The starting design is a 75-residue minibinder that lays its first helix across a largely loop-built surface of its target, a MOSC domain-containing protein from Actinomycetota. The structures and binding changes described here are all computational predictions, not experimental observations.

The target sequence: MAYLLKIWTKSGRKNHMDSHESIESITGKGLAGCVGGKSKNRQITVLSLKAWSEAQEEIGQQLGPVNRRANFLVDDIDLANSKGKILLVGDLKIEITGETKPCAQMDKLHQGLREALKPHWRGGVTGKILNSCCVTVGDQVNIFD

The starting binder: QKLFANYSNYSEDKLEAVRDDFENKYYQLLDYLGEVDVDEFVSEVKDYDSFKGFSEDEIKDMAEEFIEAAKKENQ

Predicted complex (target, then binder):
């Protein structure tokens, strides 16, 4: 069974991610108080810890997953090829809109990280927030068609 | 309104895929760098499937239009 491990939001301070025990979602917008891009198809980003760890193992590193700057870190759940599926995080429904494709900035953290994140959507997924509710670290995570 | 009016000869599904990839990459670069350079933006997306069939000049033209629109919306 997969679980929500971390909640992160962008604070507006360069390179800083705020960590939360719980947070409110806002339908059609994202997580409450998160600064940054206001994208219709990128209201939230979700990273699998297992996928991140596989990329680290390939490059011989142990960079923390906070460096991906995702909003949610989830346990061992398979996010590959999941566009159009619903990710349920506690009571929160997220429509997966596509892959969070890695950019050249990952190689500035460590050379080769961008390539290591390309397979199997290891870089995570983007999504739309479908409802407003409270989400808490430890909430159960499921994926549906 | 809609972006890429000069490219209406392409299907709406094709143009929507292009818009989606631009949107995702634009805000990713803005997050990491605080600004979006057009040449880096083009280099990040030009090999994506949604951009197959466009010349690099067309991709740059569309990227410039996207950046301008996104800056205006963020004001």
């Amino acid at each position: 069974m997969a679980y929500l491990l971390k909640i992160w939001t962008k604070s507006g301070r360069k390179n800083h991610m705020d960590s939360h025990e719980s947070i409110e979602s806002i339908t059609g917008k994202g997580l409450a108080g998160c600064v940054g891009g206001k994208s219709k198809n990128r209201q939230i980003t979700v990273l699998s810890l297992k996928a991140w760890s596989e990329a680290q193992e390939e490059i011989g590193q142990q960079l923390g997953p906070v460096n991906r700057r995702a909003n949610f870190l989830v346990d061992d759940i398979d996010l590959a090829n999941s566009k159009g599926k619903i990710l349920l995080v506690g009571d929160l429904k997220i429509e997966i809109t596509g892959e969070t494709k890695p950019c050249a900035q990952m190689d500035k953290l460590h050379q080769g990280l961008r390539e290591a994140l390309k397979p199997h959507w290891r870089g995570g997924v983007t999504g739309k927030i479908l409802n407003s509710c409270c989400v808490t670290v430890g909430d159960q995570v499921n994926i549906f068609d | 309104q809609k972006l890429f009016a000069n490219y209406s000869n392409y299907s709406e599904d094709k143009l929507e895929a292009v818009r989606d990839d631009f949107e995702n990459k634009y805000y990713q670069l803005l997050d990491y760098l605080g600004e979006v350079d057009v040449d880096e933006f083009v280099s990040e997306v030009k090999d994506y499937d949604s951009f197959k069939g466009f010349s690099e000049d067309e991709i740059k033209d569309m990227a410039e239009e996207f950046i301008e629109a996104a800056k205006k919306e963020n004001q």

Along that helix, binder D21 forms a salt bridge with target K101, and binder D31 pairs with target K10 and R69. Binder Y27 rests on target G37 and S39, while binder L29, Y32 and L33 cover the patch around target C103 and Q105. From the second helix, binder E40 and E44 reach target Q105 and R114, respectively. Each trial is compared with the parent sequence, meaning the best design up to that point.

What happens with N24→H, in the binder's first helix? It comes out ahead in the prediction and joins the parent sequence. Asparagine lay against target R42, whereas histidine touches target N41, T97 and T126 and hydrogen-bonds to T126. Its larger, polar ring probably fills this polar site better. Nearby, binder E23 replaces D20 as the hydrogen-bond partner of target N41, while binder D31 loses its salt bridge to target R69.

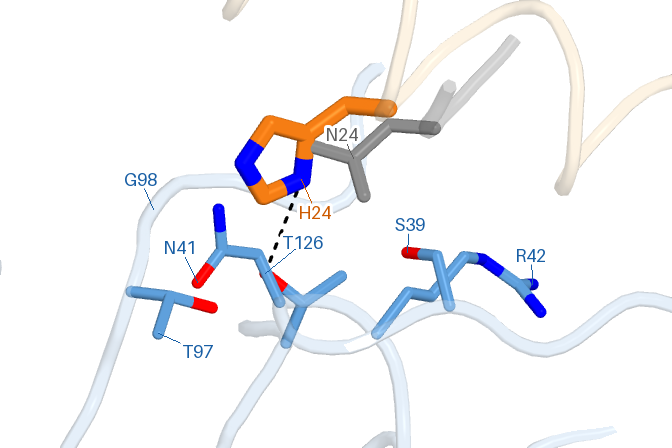
N24→H, with the old side chain in gray, the new one in orange, and target residues including N41, R42, T97 and T126 in blue. Dashes in these pictures mark polar contacts in a single prediction; the description keeps to bonds found in a majority of the models.

How does L29→A fare, further along the helix? It ranks far lower, and leucine stays. The leucine only grazes target C103, yet the alanine variant cannot be placed reliably on the target. So light a contact does not explain the loss, though leucine may also support the binder's own packing.

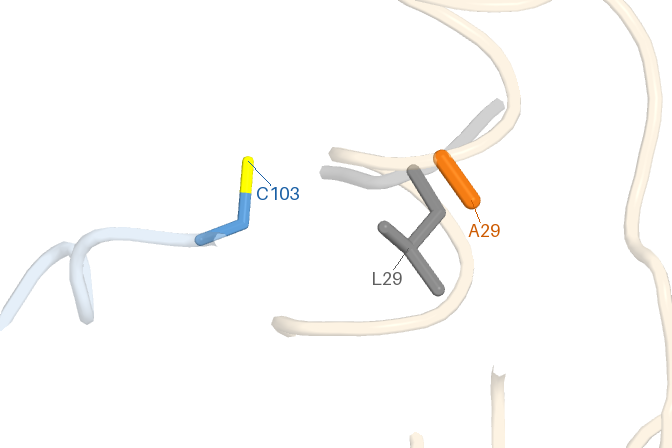
L29→A beside target C103.

What about H24→S? This is a poorer predicted binder, so histidine is retained. No dependable binding arrangement emerges for the variant. Serine can form hydrogen bonds, but it is presumably too small to span target N41, T97 and T126 as the ring does.

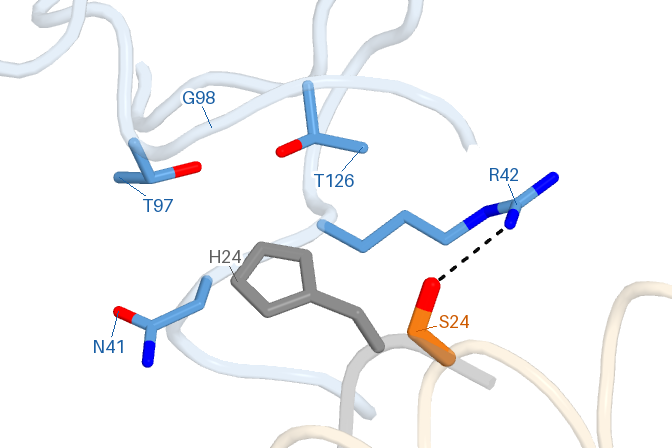
H24→S near target N41, T97 and T126.

What does D20→H do, one helical turn earlier? It is predicted to stabilize the complex and is carried forward. Aspartate's salt bridge with target K83 gives way to faint histidine contacts with target K83 and T97, and binder Q28 regains a contact with target C103. The benefit may be indirect, since histidine's own contacts hardly account for it.

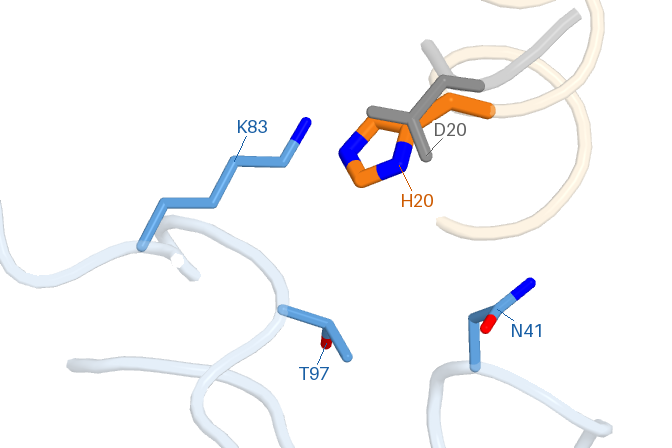
D20→H with target N41, K83 and T97.

How does the interface respond to Y27→N? The substitution is computed to be strongly unfavorable and is dropped. Tyrosine lies along the target loop of G37, K38 and S39, and with asparagine the binder's placement becomes uncertain. Glycine leaves a loop's backbone accessible, so a broad ring likely covers it in a way that a small amide cannot.

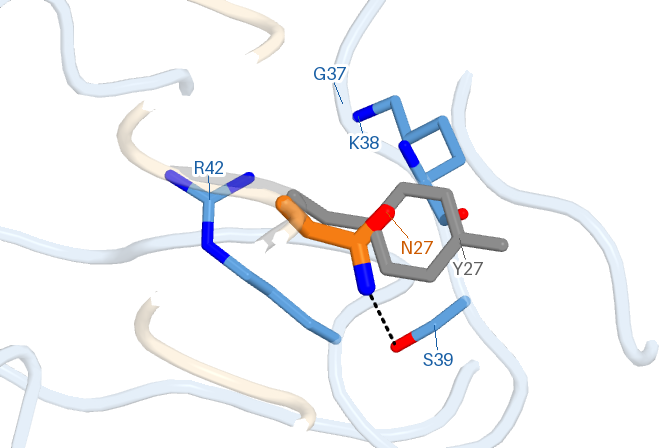
Y27→N against target G37, K38, S39 and R42.

And L33→T, toward the end of the first helix? It comes out far behind in the prediction, leaving leucine in place. Leucine sits against target Q105, which threonine only brushes, and binder D21 loses its salt bridge to target K101. Threonine's shorter reach and weaker preference for helices could both contribute.

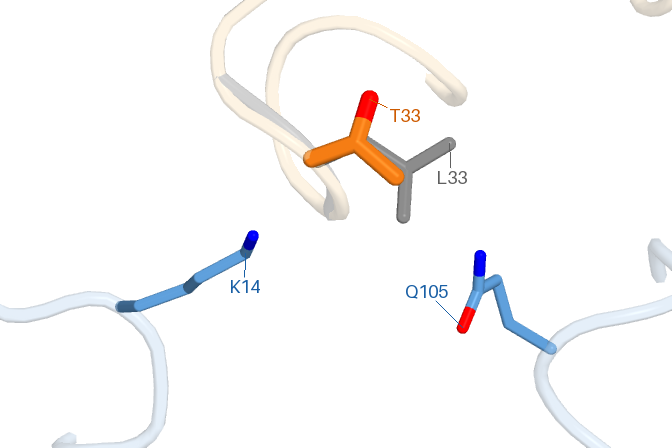
L33→T with target K14 and Q105.

What follows from D31→Q? It is predicted to destabilize the complex greatly, and the parent sequence stands. In this parent, D31 only hydrogen-bonds through its backbone to target K10, and the variant has no trustworthy bound structure. That backbone bond does not explain the result, but removing a negative charge near target K10 and R69 might.

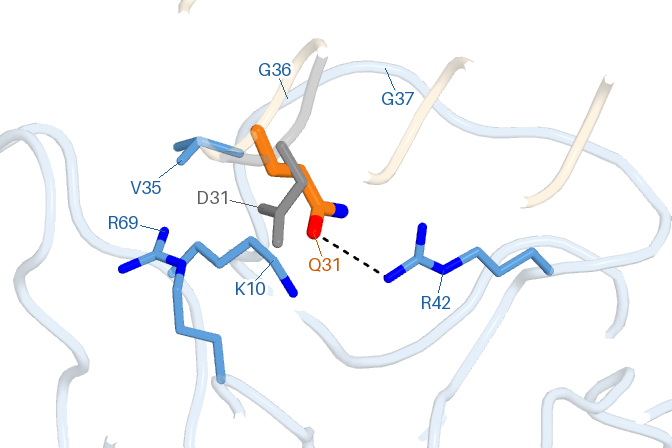
D31→Q among target K10, G37, R42 and R69.

What is the effect of K25→M, in the same helix? It ranks higher and is adopted. Lysine hydrogen-bonded to the backbone of target K101, while methionine settles against target C103. A flexible, nonpolar chain plausibly suits that cysteine and avoids placing a charge beside it. Binder H20 also gains contact with target G98 and T126 and a hydrogen bond to the backbone of target E99, although some contacts go, including the bond from binder H24 to target T126.

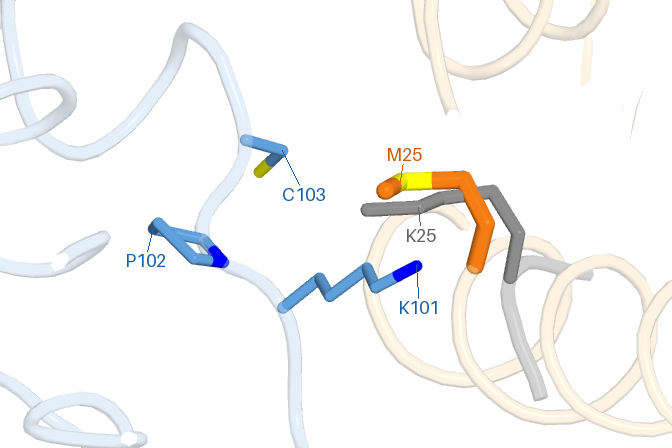
K25→M beside target K101, P102 and C103.

How does D31→S compare? It is a much poorer predicted binder and is set aside. In the current parent sequence, aspartate lies against target K10 and R69 and forms salt bridges with both. Serine manages only a hydrogen bond to R69, which suggests that a neutral polar group cannot replace the charge between these basic residues.

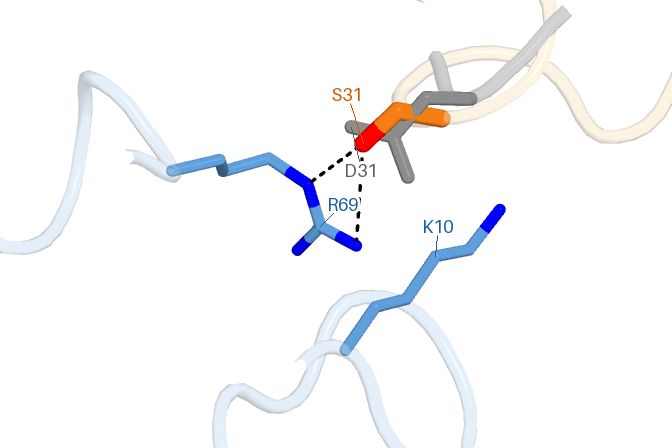
D31→S with target K10 and R69.

Over on the second helix, what does E44→L do? It ranks far lower and is not kept. Glutamate touches target C103, hydrogen-bonds to the backbone of target A104 and pairs with target R114. A leucine side chain can make neither polar interaction, which is probably why the variant finds no convincing position on the target.

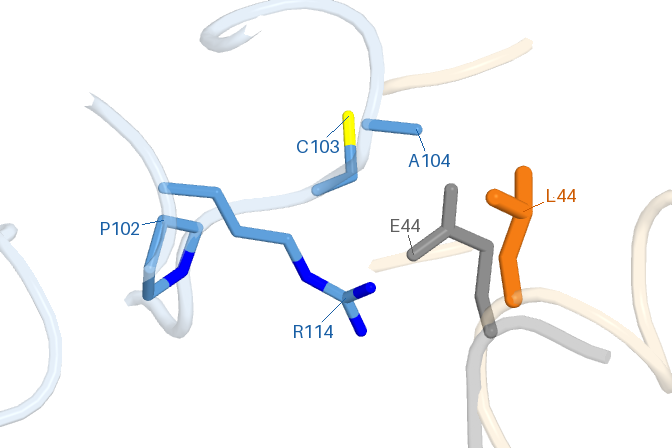
E44→L near target C103, A104 and R114.

And E44→D at the same position? This substitution is computed to be favorable and enters the parent sequence. Aspartate preserves glutamate's interactions and adds a hydrogen bond from its own backbone to target R114. Binder E40 bonds to target Q105 again, and binder Y48, in a loop, meets target K118. The shorter acid may draw this part of the binder closer.

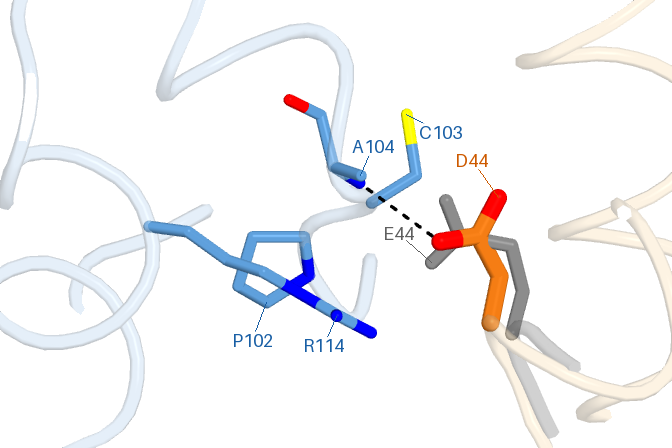
E44→D near target C103, A104 and R114.

What happens when E23→D and Y32→L arrive together in the first helix? The pair comes out ahead in the prediction, and both are kept. Aspartate retains the hydrogen bond to target S39 but gives up contacts with target N41 and R42. Leucine stays on target Q105, without tyrosine's contacts to target R69 and M106 or its bond to the backbone of target N67. These sparser contacts do not explain the gain, and neither substitution can be credited alone.

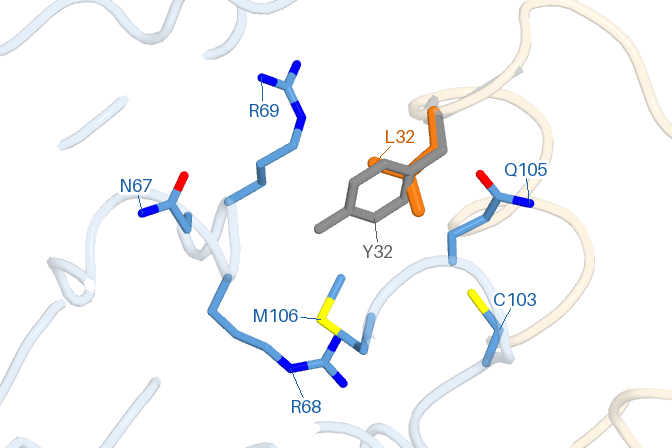
Y32→L among target N67, R69, Q105 and M106.

How does D31→Q behave in this updated background? It is computed to be unfavorable, so aspartate remains. Glutamine touches target K10 and bonds to it through the binder's backbone, but the salt bridges to target K10 and R69 disappear. The penalty is milder than before, and lost charge pairing is the likely cause.

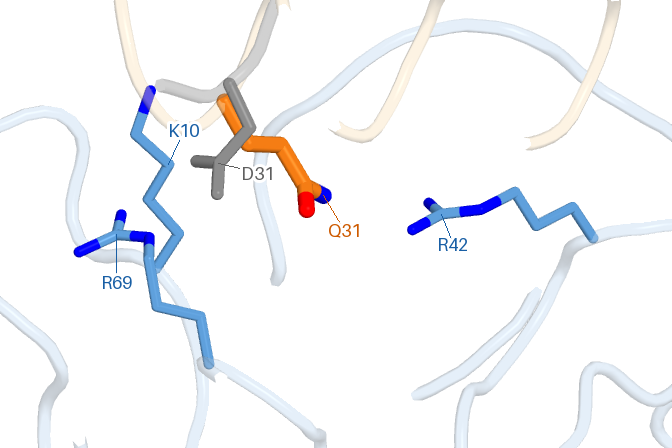
D31→Q with target K10, R42 and R69.

What about combining L29→V with D44→E? The combination ranks lower, and neither is carried forward. Valine makes no lasting target contact where leucine touched target C103. Glutamate keeps the salt bridge to target R114 but loses the backbone bond to it, and the contacts that binder E40 and Y48 gained with D44 vanish. Both changes echo earlier results, though their shares cannot be separated here.

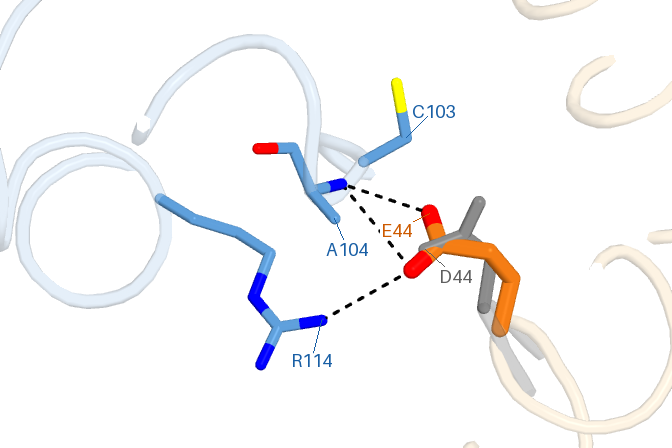
D44→E beside target C103, A104 and R114.

Where does M25→E land? It comes out behind in the prediction, and methionine stays. Methionine lies against target K101 and C103, whereas glutamate only skims C103 and forms no salt bridge with K101. Binder L29 also loses touch with target C103. Nonpolar packing seems to matter more here than the new salt bridges from binder D47 and D49 to target R114 and K101.

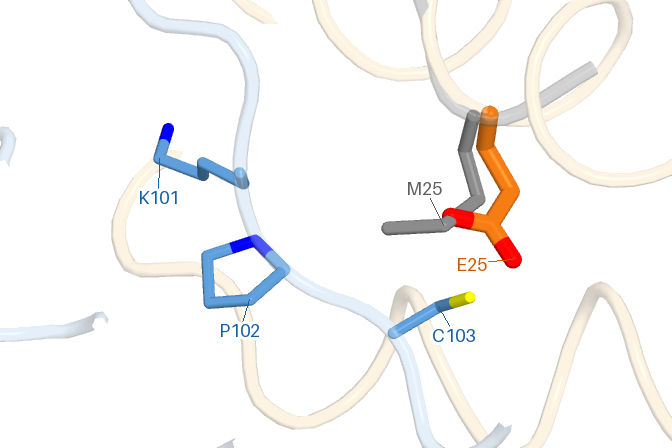
M25→E with target K101, P102 and C103.

What do D21→L and H24→A do together? They are predicted to destabilize the complex, and both are discarded. Leucine still touches target K101 but cannot pair with its charge. Histidine, which in this parent nestles against target R42, T100 and K101 and hydrogen-bonds to R42 and the K101 backbone, gives way to an alanine with only glancing contacts. Either loss, or both, could be responsible.

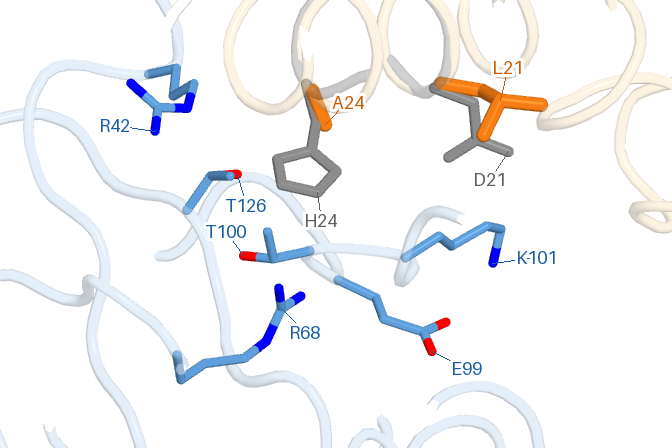
D21→L and H24→A near target R42, E99, T100, K101 and T126.

How does D31→F turn out? It is a far poorer predicted binder, leaving the parent sequence unchanged. The variant cannot be positioned with any certainty. Phenylalanine cannot reproduce the salt bridges to target K10 and R69, and its bulky nonpolar ring is presumably ill suited to that charged site.

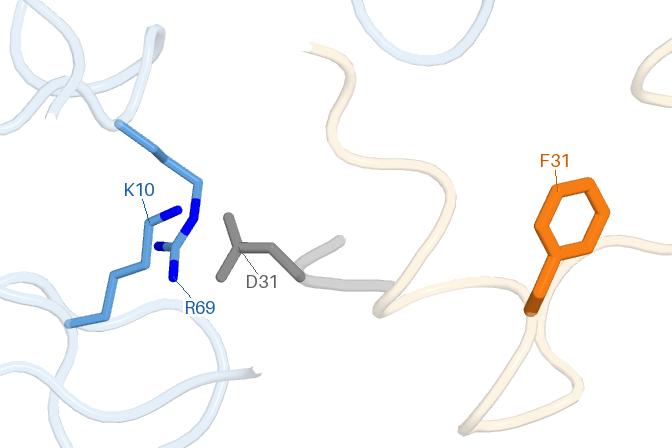
D31→F laid onto the earlier design's pose, with target K10 and R69.

The best design overall is the one reached with E23→D and Y32→L, which also carries D20→H, N24→H, K25→M and E44→D. It ranks far higher than the starting design, and its interface is predicted with confidence.

Its sequence: QKLFANYSNYSEDKLEAVRHDFDHMYYQLLDLLGEVDVDEFVSDVKDYDSFKGFSEDEIKDMAEEFIEAAKKENQ

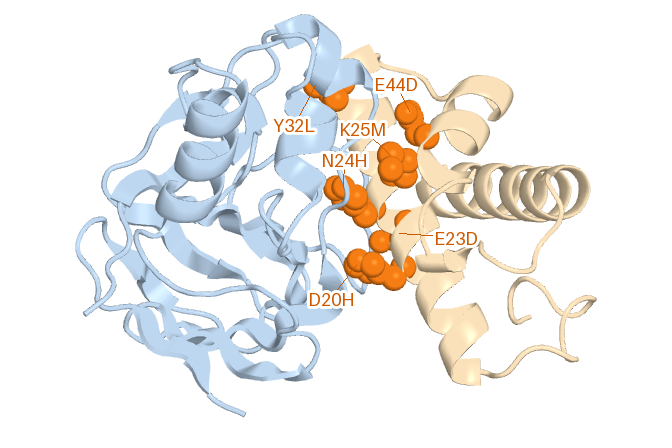
The whole final complex, with the target in pale blue, the binder in pale orange, and side chains that differ from the start as orange spheres.

Against this target, the predictions favor acids placed to meet its basic residues. The clearest cases are binder D31, between target K10 and R69, and binder position 44, facing target R114, where aspartate is preferred to glutamate. Binder D21 pairs similarly with target K101, though it is never changed alone.

They also favor rings along the target's loops: binder H20 near G98 and T126, binder H24 between R42 and K101, and binder Y27 over G37 and S39. Around target C103 and Q105, the preference is for nonpolar side chains with enough reach, namely binder M25, L29 and L33. Binder D23 and L32 are supported only as a pair. The changes to avoid in the binder, by these predictions, are removing the charge at 31 or 44, putting a charge at 25, and shrinking the side chains at 24, 27, 29 or 33.